The starting design was an 89-residue helical minibinder that lay against the flagellar protein FliT from Clostridium, on a largely helical surface rich in acidic side chains. All structures and binding outcomes described here were computed, and none was checked by experiment.

Target sequence: MELKEYLYEYKGLTLDIMERANEDGNIEYLLIEREQILNKIKASNFEQSEFEMFCNELKLVELEKEVNLVIKKEIISSKNKMEKLKKVHSASMKYSAIGYVPSRFNKQM

Starting binder sequence: SDEAMKELEEINEKLAGGGLTFDEKLELIEKQVKILKAMPEPPKVFIKKLIKVFERKLAYAEANPSDDPKAIKFVKELKEYIEELKKLQ

The binder's third helix ran along the target, with V45 and K49 against target E5 and Y8, R56 and K57 paired with carboxylates, and Y60 beside target R20, D24 and N26. From the second helix, K25 reached target E19 and E23. In the first, the backbones of A16 and G17 hydrogen-bonded to target E19 and N22, respectively. Each mutant was compared with the reference, the best design up to that point.

The first mutant combined G17K with Y60E, and its predicted binding was much weaker. It could not be placed reliably on the target. Y60 had hydrogen-bonded to target R20 and D24, and a glutamate might be repelled by D24, but the effects of the two replacements could not be separated.

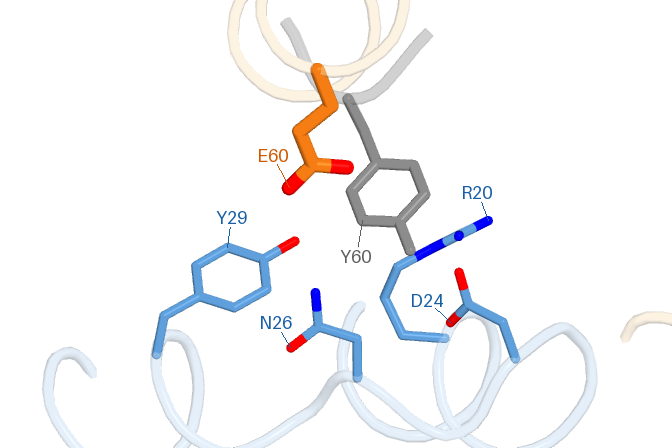
Y60E overlaid on the reference pose, with the old side chain gray, the new one orange, and target R20, D24, N26 and Y29 blue. These views use one predicted model apiece and draw its polar contacts as dashes; the text goes by what most predictions agree on, which may be fewer bonds.

Pairing L15Y with Y60E was expected to reduce affinity. Binder L15 had only grazed target E19, whereas Y60 had been well engaged, so the loss of Y60 seemed the likelier cause. No dependable model of the complex was available to check this.

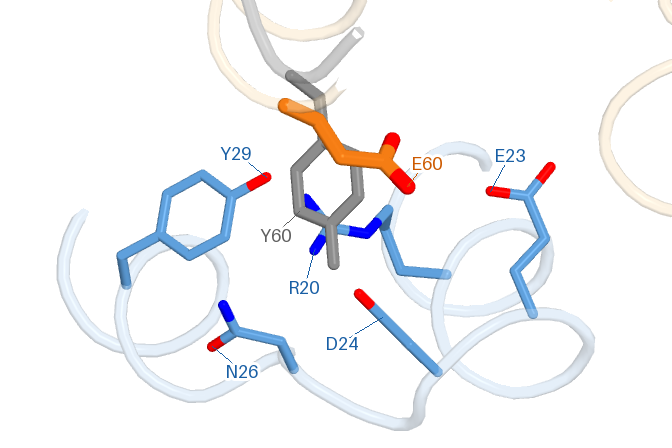
Y60E beside target R20, E23, D24, N26 and Y29.

The K25T mutant was predicted to bind far worse, and its position on the target was uncertain. Threonine is short and neutral, and presumably could not replace the lysine's salt bridges to target E19 and E23.

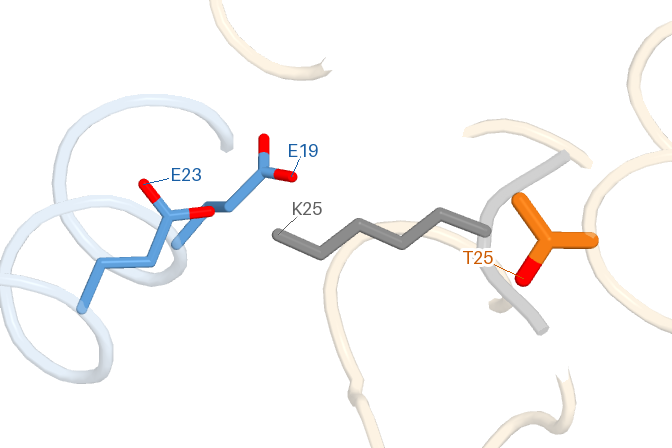
K25T opposite target E19 and E23.

With A16I, predicted binding was weaker. The alanine had rested against target L15 while its backbone bonded to that of target E19. A bulky, β-branched side chain may have prevented so close an approach, although the mutant gave no trustworthy bound structure.

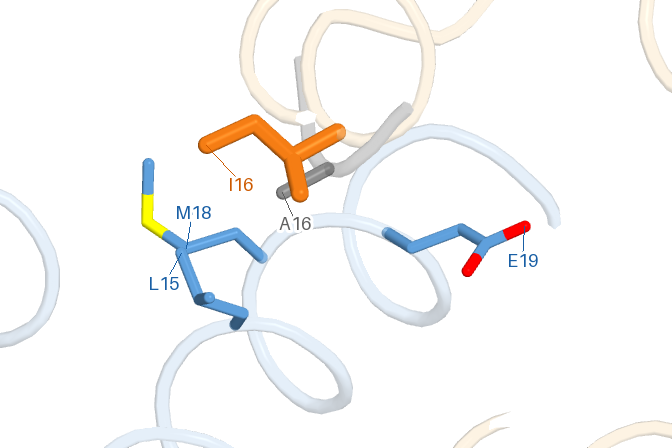
A16I near target L15, M18 and E19.

The replacement Y60F was expected to lower affinity. The binding geometry was unresolved, but phenylalanine keeps the ring and lacks only the hydroxyl. This suggested that the tyrosine's hydrogen bonds to target R20 and D24 added something that aromatic packing alone could not supply.

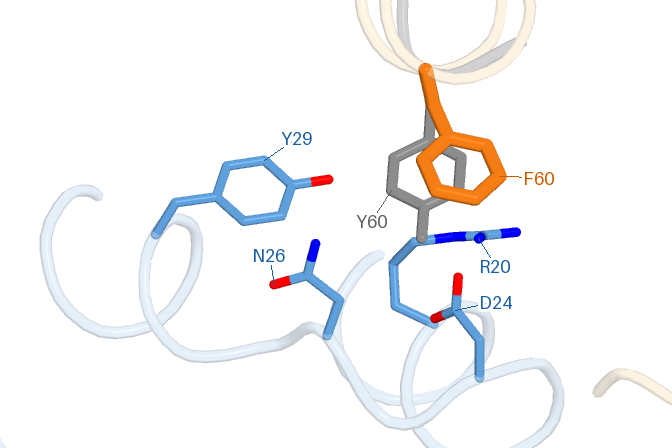
Y60F overlaid on the reference pose, with target R20, D24, N26 and Y29.

For R56W, predicted binding was far weaker, and no clear docking arrangement emerged. The arginine had lain against target L13 and formed salt bridges with target E9 and D16. Tryptophan offers a nonpolar surface but no charge, and its rigid ring probably suited this acidic patch poorly.

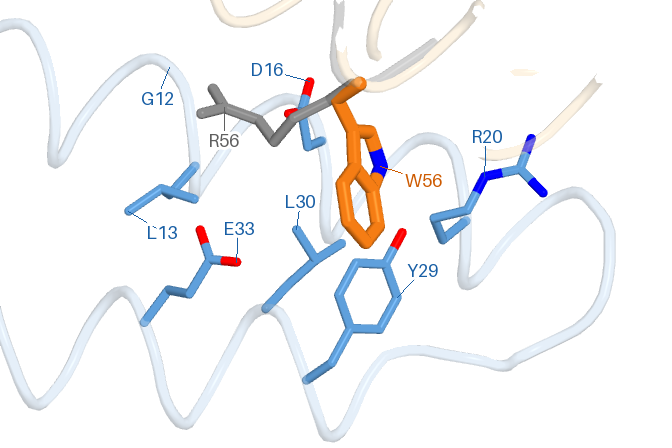
R56W overlaid on the reference pose, among target residues including L13, D16, R20 and E33.

A mutant carrying L15T and V45L was predicted to bind better and became the reference. Binder T15 still only brushed target E19, and L45 met target E5 and Y8 as valine had, while Y60 ceased to pack against target D24. Leucine may have fitted its surface more fully, but the contacts did not explain the gain or assign it to either replacement.

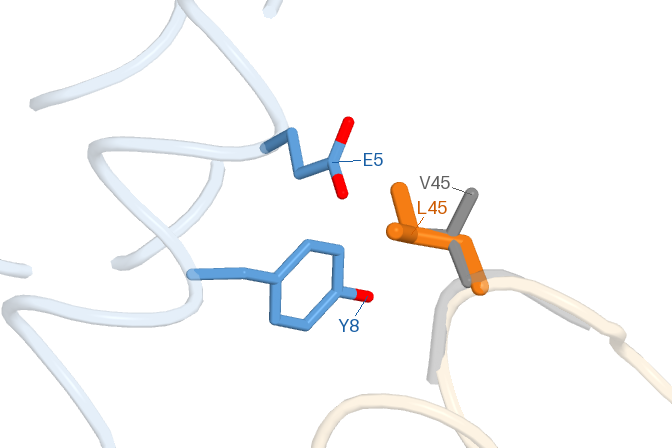
V45L against target E5 and Y8.

On this background, E13L was expected to enhance affinity, and it was carried forward. The glutamate had skimmed target L15, and the leucine also lightly touched target L63 and E66. Elsewhere, binder A16 gained contact with target M18, V53 met target G12, and Y60 hydrogen-bonded to target N26. Exchanging a negative charge near E66 for a nonpolar group may have let the binder settle more closely.

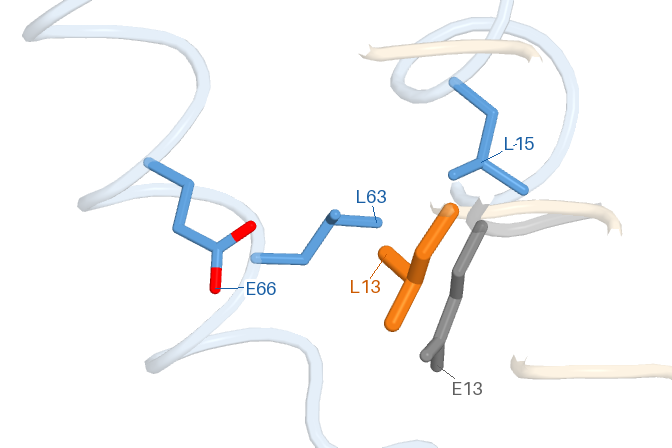
E13L facing target L15, L63 and E66.

The next replacement, L13A in the binder, weakened predicted binding. Alanine made no lasting contact with the target, and binder A16 lost its packing against target M18. The leucine's bulk therefore appeared to matter, light as its own contacts were.

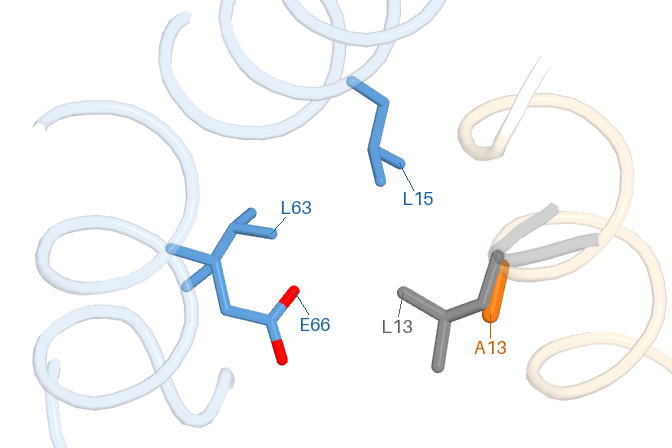
L13A with target L15, L63 and E66.

The L45Y mutant was predicted to bind worse. In the reference, leucine lay across target K4, E5 and Y8, whereas tyrosine retained only Y8. The ring apparently fitted this surface less well, and a new contact between binder K49 and target G12 did not make up the difference.

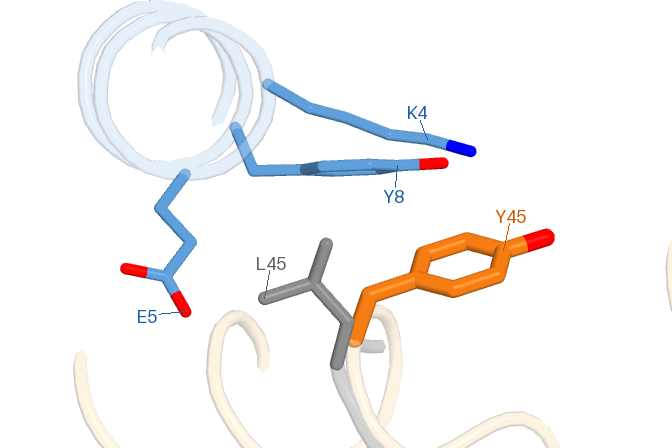
L45Y beside target K4, E5 and Y8.

Together, T15L and K25L were expected to reduce affinity sharply, and the complex could not be modelled with confidence. Binder position 15 merely regained its original, peripheral leucine. The more plausible cause lay at position 25, where leucine could not pair with target E19 and E23.

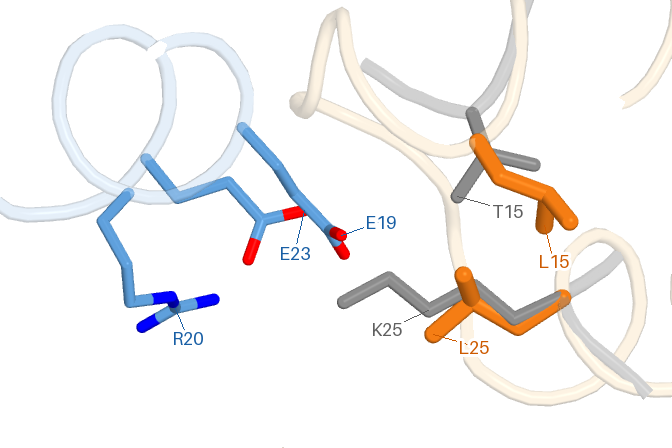
K25L and T15L overlaid on the reference pose, with target E19, R20 and E23.

When A16G was combined with K25Q, predicted binding was much weaker. Glycine removed the methyl group that had touched target L15 and M18, and glutamine removed the charge facing target E19 and E23. Either loss could have been responsible, and the mutant had no well-defined placement.

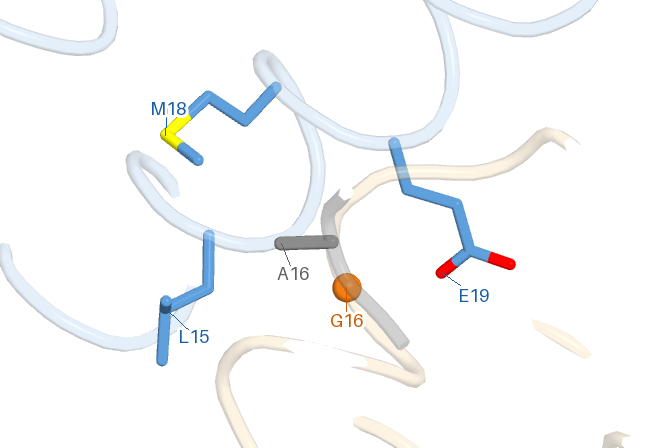
A16G overlaid on the reference pose, with target L15, M18 and E19.

The binder bearing E9I and K25R was predicted to bind far worse, with no reliable bound orientation. Isoleucine could not maintain the salt bridge from binder E9 to target K11. Arginine preserved the charge at position 25 but altered its reach and shape, so the fault could have lain with either replacement or both.

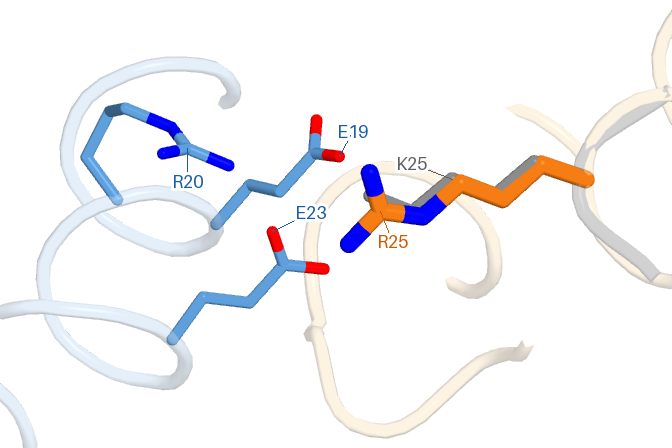
K25R overlaid on the reference pose, with target E19, R20 and E23.

G17R strengthened predicted binding and was added to the reference. The backbone hydrogen bond to target N22 survived, and the new side chain formed a salt bridge with target E66. The gain probably came from adding a charge pair without sacrificing the existing contact.

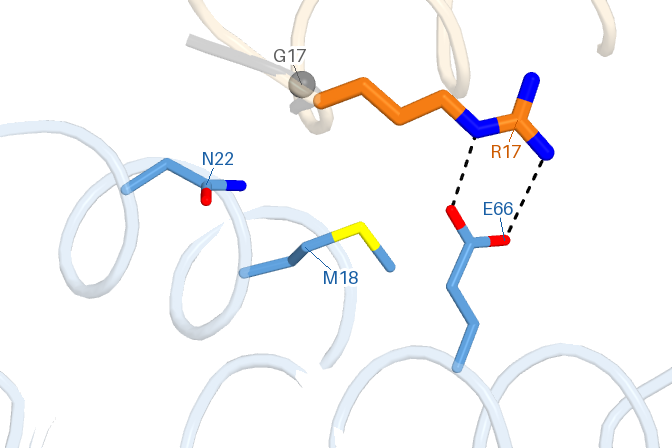
G17R near target M18, N22 and E66.

The replacement R56K was expected to reduce affinity greatly. Lysine still leaned on target L13, but its salt bridge went to target E33 instead of D16. Positive charge alone was apparently insufficient here, and the longer reach and broad guanidinium group of arginine may have been needed to engage D16.

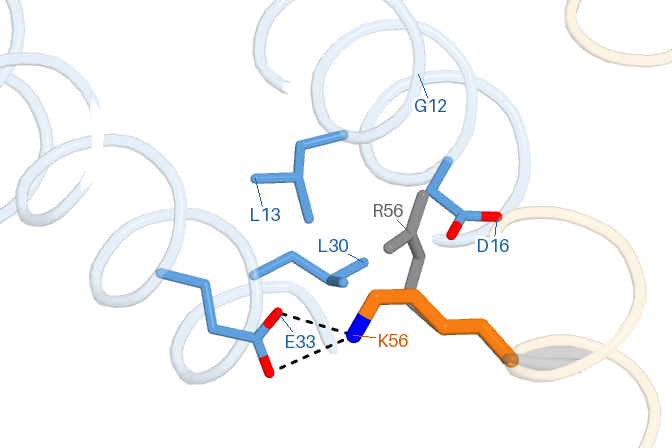
R56K among target G12, L13, D16, L30 and E33.

With K49M, the binder was predicted to bind better, and this mutant became the reference. The lysine, which had initially paired with target E9, by now only rested on target Y8 and G12. Methionine kept those contacts and added target K11, suggesting that a flexible, uncharged chain suited the site. Meanwhile, binder R56 gained packing against target D16, and Y60 lost its packing against target N26.

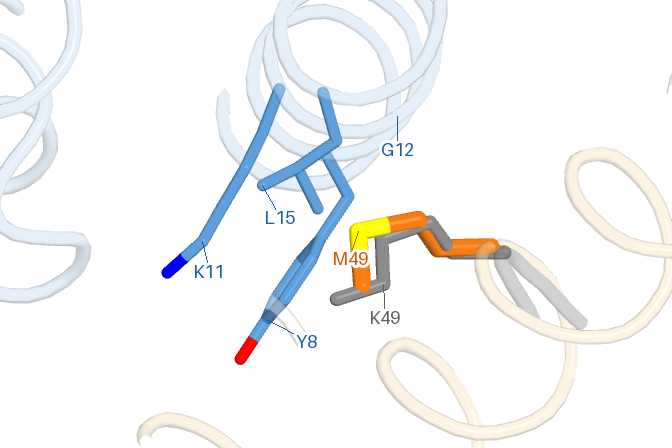
K49M against target Y8, K11, G12 and L15.

Combining K25T with V53R left predicted binding essentially unchanged, and the reference was retained. T25 had no persistent partner, while R53 kept valine's contacts with target G12 and D16, reached target L15, and formed salt bridges with D16 and E19. Packing was lost between binder K48 and target E5, and between R56 and target D16. Since K25T alone had been very costly, R53 may have compensated by engaging E19, though the background had also changed in between.

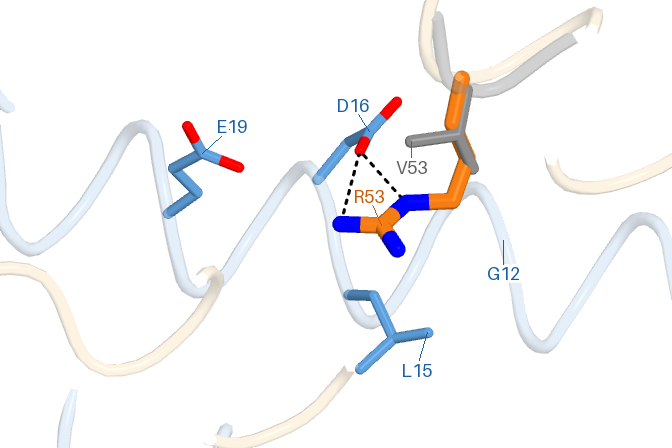
V53R beside target G12, L15, D16 and E19.

The best design overall carried E13L, L15T, G17R, V45L and K49M. Its interface was modelled with confidence, and its predicted binding was far stronger than that of the starting design.

Final binder sequence: SDEAMKELEEINLKTARGGLTFDEKLELIEKQVKILKAMPEPPKLFIKMLIKVFERKLAYAEANPSDDPKAIKFVKELKEYIEELKKLQ

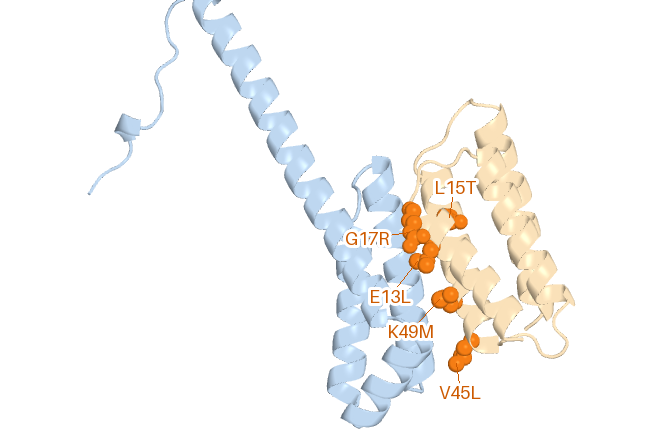
The final complex, with the target pale blue, the binder pale orange, and side chains that differ from the start as orange spheres.

Taken together, the predictions favored a binder that met FliT's acidic side chains with well-placed positive charges: R56 at target D16, R17 at target E66, and K25 at target E19 and E23. Binder K48, K52 and K57 also formed salt bridges, as did binder E9 with target K11, but none of these was tested alone. Beside the charges, the predictions favored flexible nonpolar side chains, with leucine at binder position 13, methionine at 49 and, on less direct evidence, leucine at 45, the last two lying on target Y8. They also favored a small alanine at position 16, where the backbones met, and a tyrosine with its hydroxyl at 60.

The changes to avoid, by the same predictions, were branched bulk at binder position 16, shortening of the leucine at 13, tyrosine at 45, loss of the hydroxyl at 60, and exchange of R56 even for lysine. Removing the charge at position 25 was tolerated only in a mutant where a new arginine reached target E19.